# Side-chain replacements in an antibody Fv against a rhodanese domain

The surface that the binder covers on its target, a rhodanese domain-containing protein from Alphaproteobacteria, has two parts. One is a loop in which charged and hydrophobic side chains lie close together, and the other is the face of a neighbouring helix.

Target sequence: MIKQLASKDIRSYLMAEPNSVLLDVRTKEEWDTIGKPDGEKIGLKTYFLSIQFGNERIFNENFIQEFKNLKINQDKNILITCRSGARSQFAAELLTKENYTCVNISDGFEGNQENVGWKKSDLPC

Starting antibody Fv: VH: QVQLVQSGAEVKKPGASVKVSCKASGYTLLKALINWMRQAPGQGLEWMGWISPLAGITKYADKFQGRVTFTLDTSISTAYMELSRLRSDDTAVYYCARKIRKISGLDYWGQGTLVTVSS VL: DVVMTQSPLSLPVTLGQPASISCRSSQSLLDSKGNTLLHWYLQKPGQSPQLLIYKVSNRFSGVPDRFSGSGSGTDFTLKISRVEAEDVGVYYCMQNLDMRDTFGQGTKLEIK

Predicted complex (target, then binder):
Amino acid sequence: MIKQLASKDIRSYLMAEPNSVLLDVRTKEEWDTIGKPDGEKIGLKTYFLSIQFGNERIFNENFIQEFKNLKINQDKNILITCRSGARSQFAAELLTKENYTCVNISDGFEGNQENVGWKKSDLPC
Amino acid sequence: QVQLVQSGAEVKKPGASVKVSCKASGYTLLKALINWMRQAPGQGLEWMGWISPLAGITKYADKFQGRVTFTLDTSISTAYMELSRLRSDDTAVYYCARKIRKISGLDYWGQGTLVTVSS
Amino acid sequence: DVVMTQSPLSLPVTLGQPASISCRSSQSLLDSKGNTLLHWYLQKPGQSPQLLIYKVSNRFSGVPDRFSGSGSGTDFTLKISRVEAEDVGVYYCMQNLDMRDTFGQGTKLEIK
């Protein structure tokens, strides 16, 4: 079962789980036009690896191998974000099958119907 | 052993709707686009659009905009195409097909579903 | 829309002889990543289309090496070095640049 974490709770989560990293799985276009999280400013090393590409959102079939090439220690908690929580949930499911510990940022960078997202949660960008 | 299995043939009257299913096996439905095409008797292939299952995004060919809807049921790995306000010139075999980034072409196709529209 | 024009539309061939099918697009099929999005399909009688060649020249899994694709820009060719009986059917080129697919009219290959 993938742990769910709202952006508003990330700072308190990190106090309890400092051995954590952030993975943003959005497209390059989203990073360039919407902006991206700056987790480094809160001690959260941040990685960017798209799970889908382009306007048609075609799946990155190299996602697992490219993630492994980041050389992230398997004892890390991997907090995964996307726009609103759906893509990051799927990424978490894939990585959990590879024996990584994943936490889904359930409201992503831009929020959803339940929470406002990283961008509006007083977190650095 | 990627396989796309479509629902059976249908006969409809003008003005009705039809919903064709496309059940995927041998891969994860969310990892690929599903494209829909049709082929009228004795005619060539005509693209109708696609759905990106993970993103929930659709694209419809201009000719079908407003009459066609693509949907999914991920719990049973199935894509659907619904065409409304049927006319006799909608008589065709309807196909679903898969697209992945590595190939970019339509690598696996369903067996086709004949839809006949007659008064 | 990108118009795909095939020639010939009918192609009678003697068994064991080569065959060649031309496909022309109304615009370049090169995307921003350097891929040329031109694909070839065969529809055997009574069957669904099957992928033969993707991205101009790549043979899909299980496709015999007597099939080859070439071309660039707007001009593309599918070749069969030695036609066999199971090669009978209708061949289509297709482009999917800009996520809006179009097919050629088809080339019907028959054994004469």

All structures and effects of sequence change described here are computed predictions rather than measurements. Binder residues are marked heavy or light, and numbering is sequential along each chain. Each candidate is compared with the parent sequence, meaning the best design up to that point.

## Heavy K99R

Heavy K99, in CDR-H3, forms a salt bridge with target E56 and rests against target I58. With K99R, predicted affinity falls sharply, and the parent sequence is kept. The candidate has no reliable bound structure. Since arginine preserves the charge, the loss may reflect a poor fit of its broader guanidinium group.

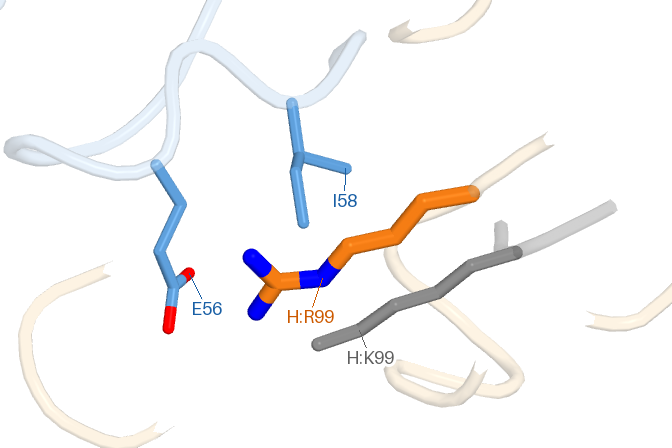
Heavy K99R beside target E56 and I58, with the old side chain in gray, the new one in orange and target residues in blue. Here and below, any dashes link polar atoms that lie close in one sampled model; the text follows the consensus of the predictions, so the two can differ.

## Heavy K31I/L33A

In CDR-H1, heavy K31 lies against target F59 and F90, and heavy L33 against target E56 and I58. If K31I/L33A is introduced, binding is expected to be severely impaired, so neither replacement is retained. The new contacts cannot be assigned with confidence. Isoleucine lacks the reach of lysine and alanine removes most of the leucine side chain, so either could cost packing.

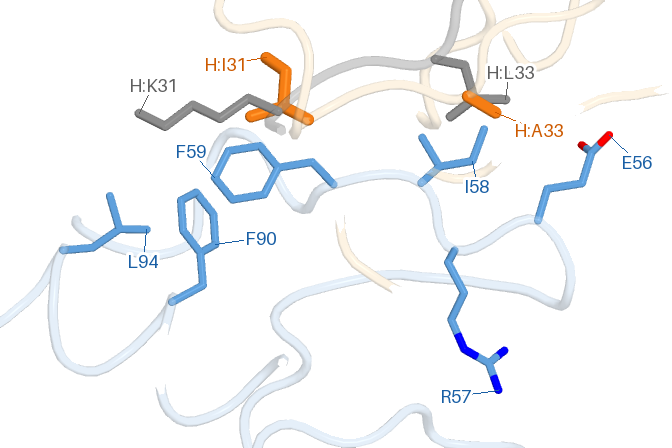
Heavy K31I/L33A with target E56, I58, F59 and F90.

## Light M99G

Light M99, in CDR-L3, contacts N55 and E56 of the target loop. M99G is a predicted improvement and enters the parent sequence. Glycine only grazes target E56, so added contact does not explain the gain. Removing the side chain may relieve crowding or let CDR-L3 adopt a more suitable conformation.

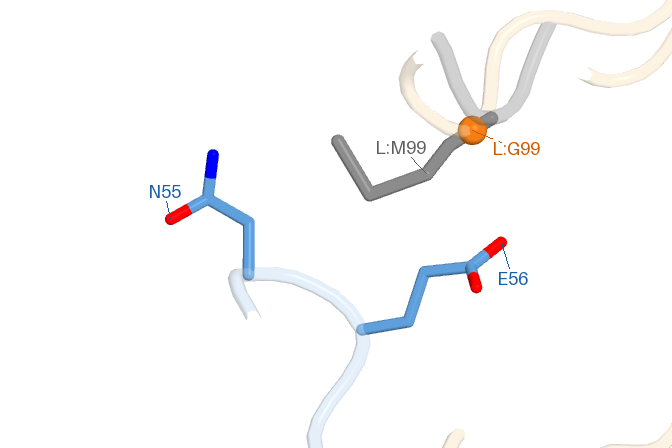
Light M99G beside target N55 and E56.

## Heavy I100L/R101Y

Within CDR-H3, heavy I100 makes only marginal contact with target I58, whereas heavy R101 lies against target F53 and I58. Under I100L/R101Y, the modelled interface becomes much weaker, and the pair is set aside. No dependable binding geometry emerges. The arginine's fuller contact makes its loss the more plausible cause, although this candidate does not separate the two replacements.

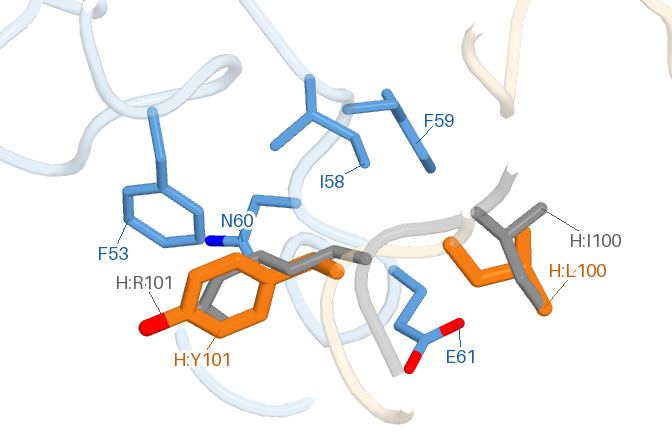
Heavy I100L/R101Y with target F53, I58 and E61.

## Heavy K102S

Heavy K102, also in CDR-H3, hydrogen-bonds to target E61 through its backbone. Through K102S, computed affinity rises, and the replacement is carried forward. Serine keeps the backbone bond and adds one from its side chain to the same glutamate. A short, well-placed hydroxyl appears to serve this carboxylate better than a positive charge on a long, mobile chain.

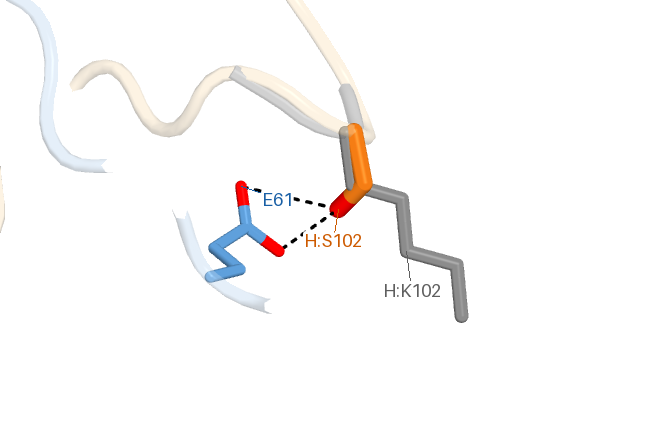
Heavy K102S beside target E61.

## Heavy L30V/light G99L

Heavy L30, in CDR-H1, contacts target F90, while light G99 just brushes target E56. If heavy L30V/light G99L is introduced, the prediction is impaired binding, and the parent sequence stands. Valine still reaches target F90, and the new leucine rests against target E56. Renewed bulk at light 99 would fit the earlier preference for glycine over methionine, but the shorter valine may also contribute.

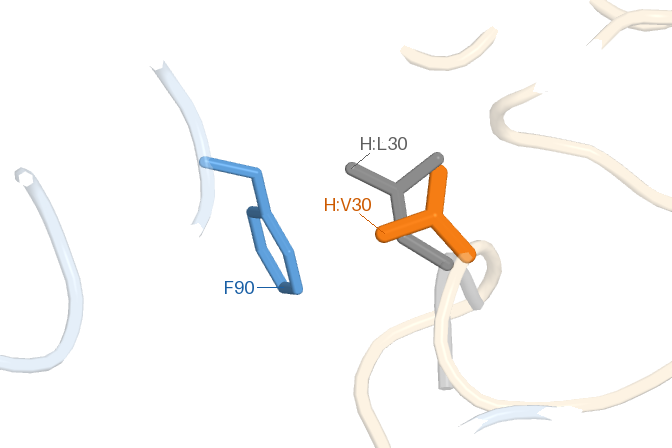
Heavy L30V beside target F90.

## Heavy L54H

Heavy L54, in CDR-H2, spans both parts of the site, touching target Q52 in the loop and target F90 on the helix. L54H is predicted to be a large impairment and is not adopted. The candidate cannot be placed reliably on the target. A flat, polar imidazole is probably a poor substitute for a branched aliphatic group beside the phenylalanine.

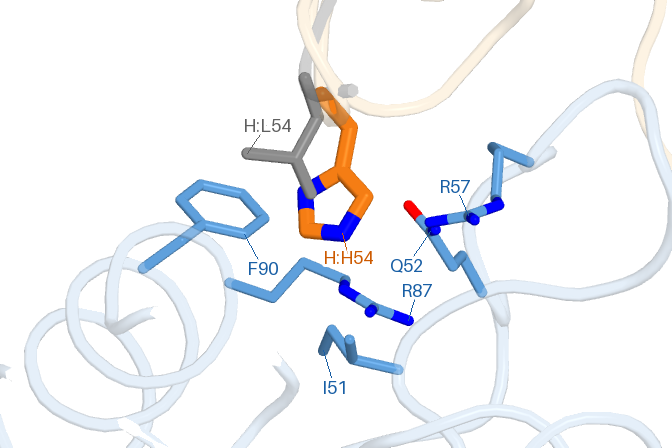
Heavy L54H among target Q52, R57, R87 and F90.

## Heavy T28I/W50Y

In the current parent sequence, heavy T28 of CDR-H1 has no persistent target contact, and heavy W50 of CDR-H2 lies against target E56. Under T28I/W50Y, the predicted interface becomes stronger, and both replacements are retained.

Isoleucine now meets target F90, and tyrosine preserves the contact with target E56. Nearby, heavy S52 exchanges its hydrogen bond to the backbone of target E56 for one to target Q52. Added hydrophobic cover on the helix and a resettling of CDR-H2 around the smaller ring are both plausible causes, and neither replacement can be credited alone.

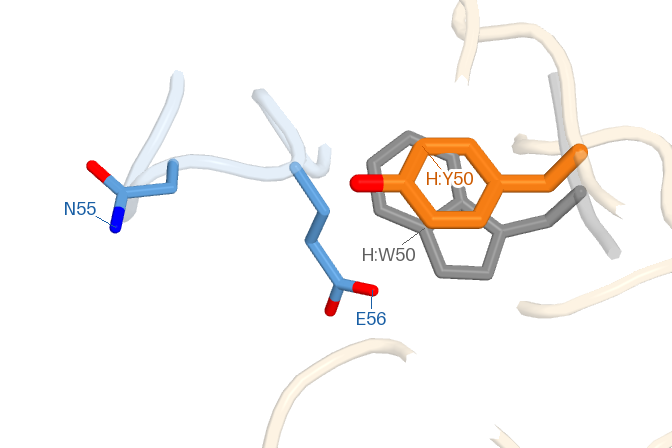
Heavy W50Y beside target N55 and E56.

## Heavy L54Y/K99Y

Heavy L54 now touches target Q52, R87 and F90, while heavy K99 pairs with target E56 and contacts target I58. With L54Y/K99Y, expected affinity drops steeply, leaving the parent sequence unchanged. No credible complex is obtained. Tyrosine cannot form the salt bridge, and a bulky ring may be hard to accommodate at either position.

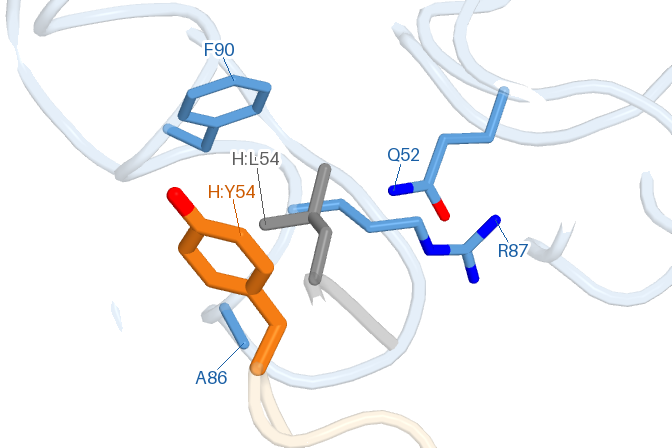
Heavy L54Y with target Q52, A86, R87 and F90.

## Heavy K31F

Heavy K31 lies against two aromatic residues, target F59 and F90. If K31F is introduced, modelled binding is much poorer, so lysine stays.

Phenylalanine keeps both contacts and also reaches target L94. However, heavy I28 loses target F90, heavy L54 loses target R87, and heavy S52 switches from target Q52 back to the backbone of target E56. The ring seems to gain local packing at the expense of its neighbours' fit.

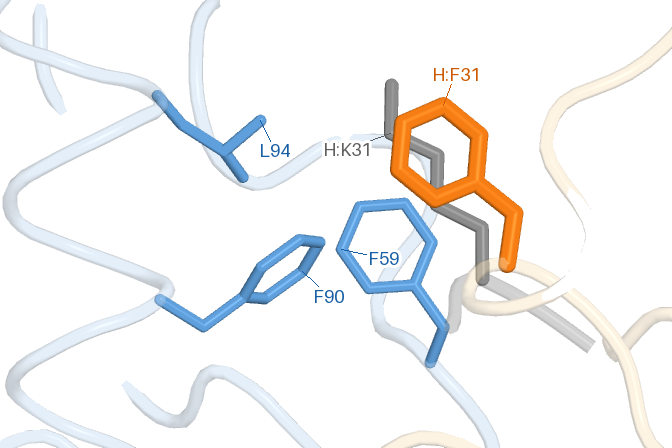
Heavy K31F with target F59, F90 and L94.

## Heavy K31V/L54Y

Heavy K31 and L54 share target F90, with the lysine also touching target F59 and the leucine target Q52 and R87. For K31V/L54Y, the prediction is a severe impairment, and the pair is dropped. The bound arrangement is too uncertain to describe. Valine may be too short to cover both phenylalanines and tyrosine too large for the leucine's place, but their shares are unresolved.

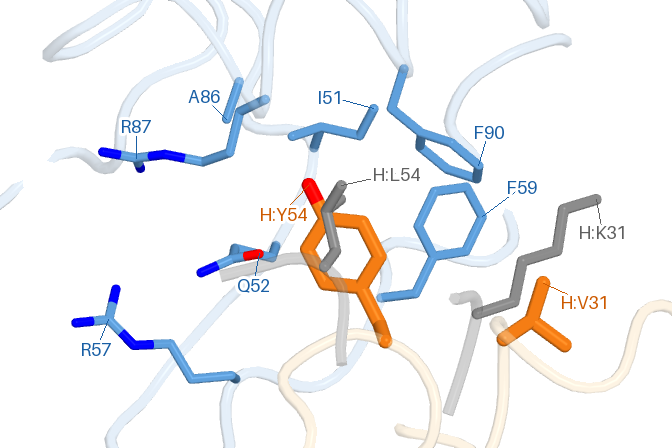
Heavy K31V/L54Y with target Q52, F59, R87 and F90.

## Heavy K99W

Heavy K99 offers an amine to target E56 and packing surface to target I58. Under K99W, the computed interface becomes far weaker, and the parent sequence is retained. No trustworthy structure shows where the indole would lie. It removes the charge and adds bulk, and together with the arginine result this suggests a need for a side chain that is both cationic and slender.

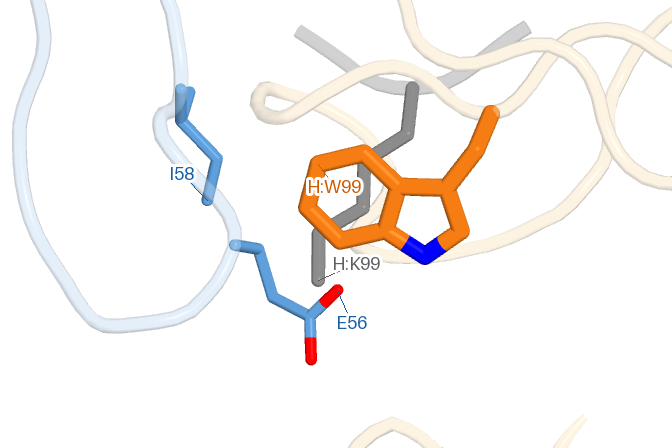
Heavy K99W beside target E56 and I58.

## Heavy L54Q

Heavy L54 presents a nonpolar surface to target Q52, R87 and F90. Through L54Q, predicted affinity falls greatly, and leucine is kept. The new contacts remain undetermined. Glutamine is flexible and has no ring, so bulk alone is unlikely to explain the sensitivity of this position; hydrophobic character probably matters too.

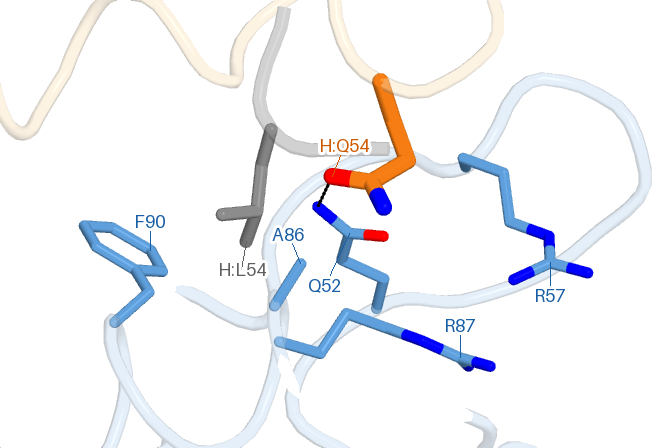
Heavy L54Q among target Q52, R57, R87 and F90.

## Heavy L33M

Heavy L33 sits against E56 and I58 of the target loop. If L33M is introduced, a large loss of binding is expected, and the candidate is not taken forward. Methionine touches the same residues, while heavy S52 trades its bond to target Q52 for one to the backbone of target E56. These modest differences do not readily explain so large a loss, although the branched shape of leucine may fit more closely.

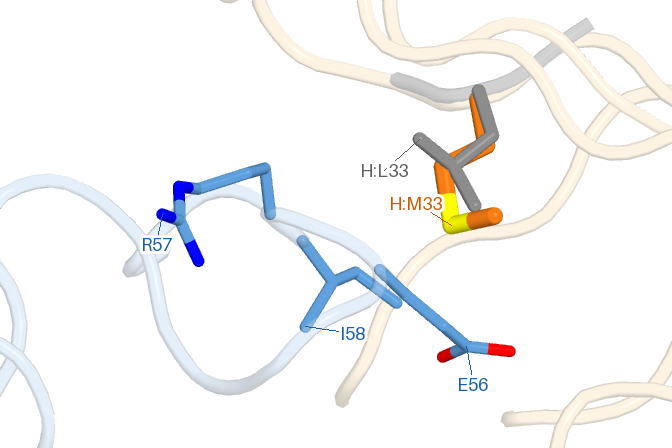
Heavy L33M with target E56, R57 and I58.

## Heavy L54F

L54F places a nonpolar ring where heavy L54 meets target Q52, R87 and F90. Its predicted effect is a major impairment, and the parent sequence stands.

Phenylalanine retains those partners, but heavy I28 and K31 both lose target F90, and heavy S52 moves from target Q52 to the backbone of target E56. Hydrophobicity thus appears insufficient here, perhaps because a larger side chain displaces CDR-H1 from the helix.

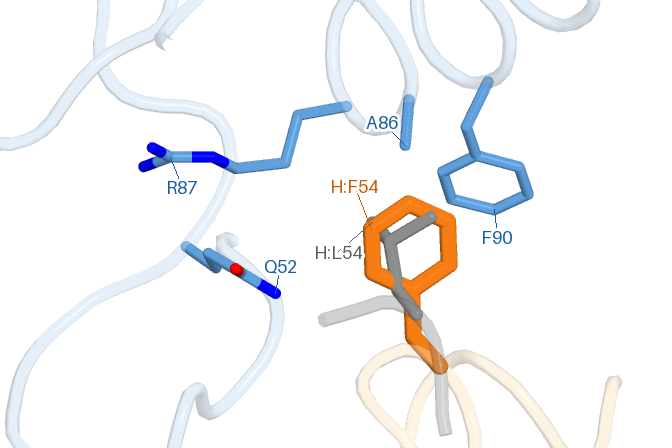
Heavy L54F with target Q52, A86, R87 and F90.

## Heavy R101T

Heavy R101 lies against target F53 and I58, and its backbone hydrogen-bonds to target E61. Under R101T, the modelled interface becomes much weaker, so arginine remains. The candidate has no well-defined placement. Short, β-branched threonine probably cannot span the hydrophobic pair as arginine does, which would also fit a role for the lost arginine in heavy I100L/R101Y.

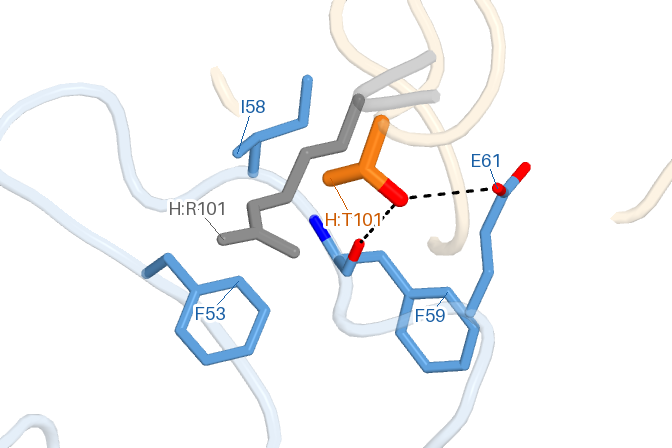
Heavy R101T with target F53, I58, F59 and E61.

## Heavy L54Q/K99N

Heavy L54 contacts target Q52, R87 and F90, and heavy K99 engages target E56 and I58. With L54Q/K99N, computed affinity falls sharply, and neither replacement is kept. No reliable contacts can be read for this candidate. Heavy L54Q is already very unfavourable alone, so the cost of asparagine is unknown, although it cannot maintain the salt bridge.

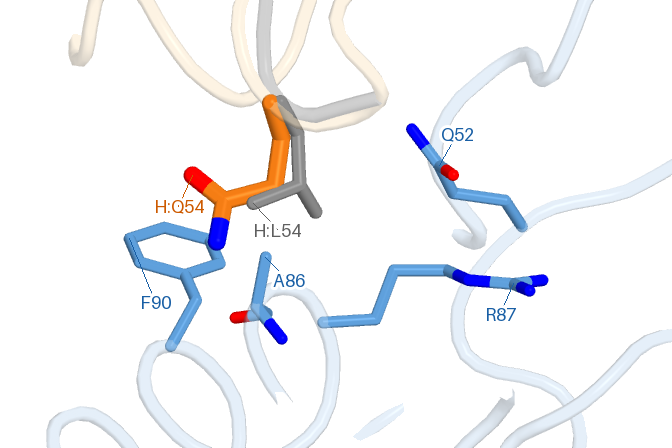
Heavy L54Q, laid onto the pose of the parent sequence, with target Q52, A86, R87 and F90.

## The resulting design and the preferences of the target

The best design combines heavy T28I/W50Y/K102S with light M99G. It is predicted to bind far better than the starting Fv, with moderate confidence in the modelled interface.

Final sequence: VH: QVQLVQSGAEVKKPGASVKVSCKASGYILLKALINWMRQAPGQGLEWMGYISPLAGITKYADKFQGRVTFTLDTSISTAYMELSRLRSDDTAVYYCARKIRSISGLDYWGQGTLVTVSS VL: DVVMTQSPLSLPVTLGQPASISCRSSQSLLDSKGNTLLHWYLQKPGQSPQLLIYKVSNRFSGVPDRFSGSGSGTDFTLKISRVEAEDVGVYYCMQNLDGRDTFGQGTKLEIK

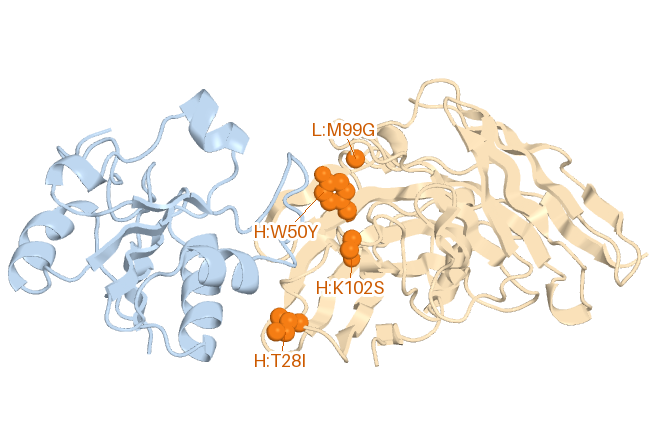
The whole final complex, with the target in pale blue, the binder in pale orange and side chains that differ from the start as orange spheres.

Against the target loop, the predictions favour lysine at heavy 99 for the salt bridge to target E56, leucine at heavy 33 against target E56 and I58, and the long arginine at heavy 101 across target F53 and I58. Serine at heavy 102 supplies a small hydrogen-bond donor for target E61, and glycine is preferred to methionine at light 99.

On the helix, the interface centres on target F90, which is surrounded by heavy I28, L30, K31 and L54. The predictions favour aliphatic surface here, including the flexible stem of lysine at heavy 31, and they prefer leucine at heavy 54 to every polar or aromatic alternative tried. Isoleucine at heavy 28 and tyrosine at heavy 50 are supported only as a pair.

The predictions argue against placing rings at heavy 31, 54 or 99 and against shortening heavy 101. Even the conservative heavy K99R and L33M are strongly disfavoured, which suggests that this surface selects for side-chain shape as well as for charge and hydrophobicity.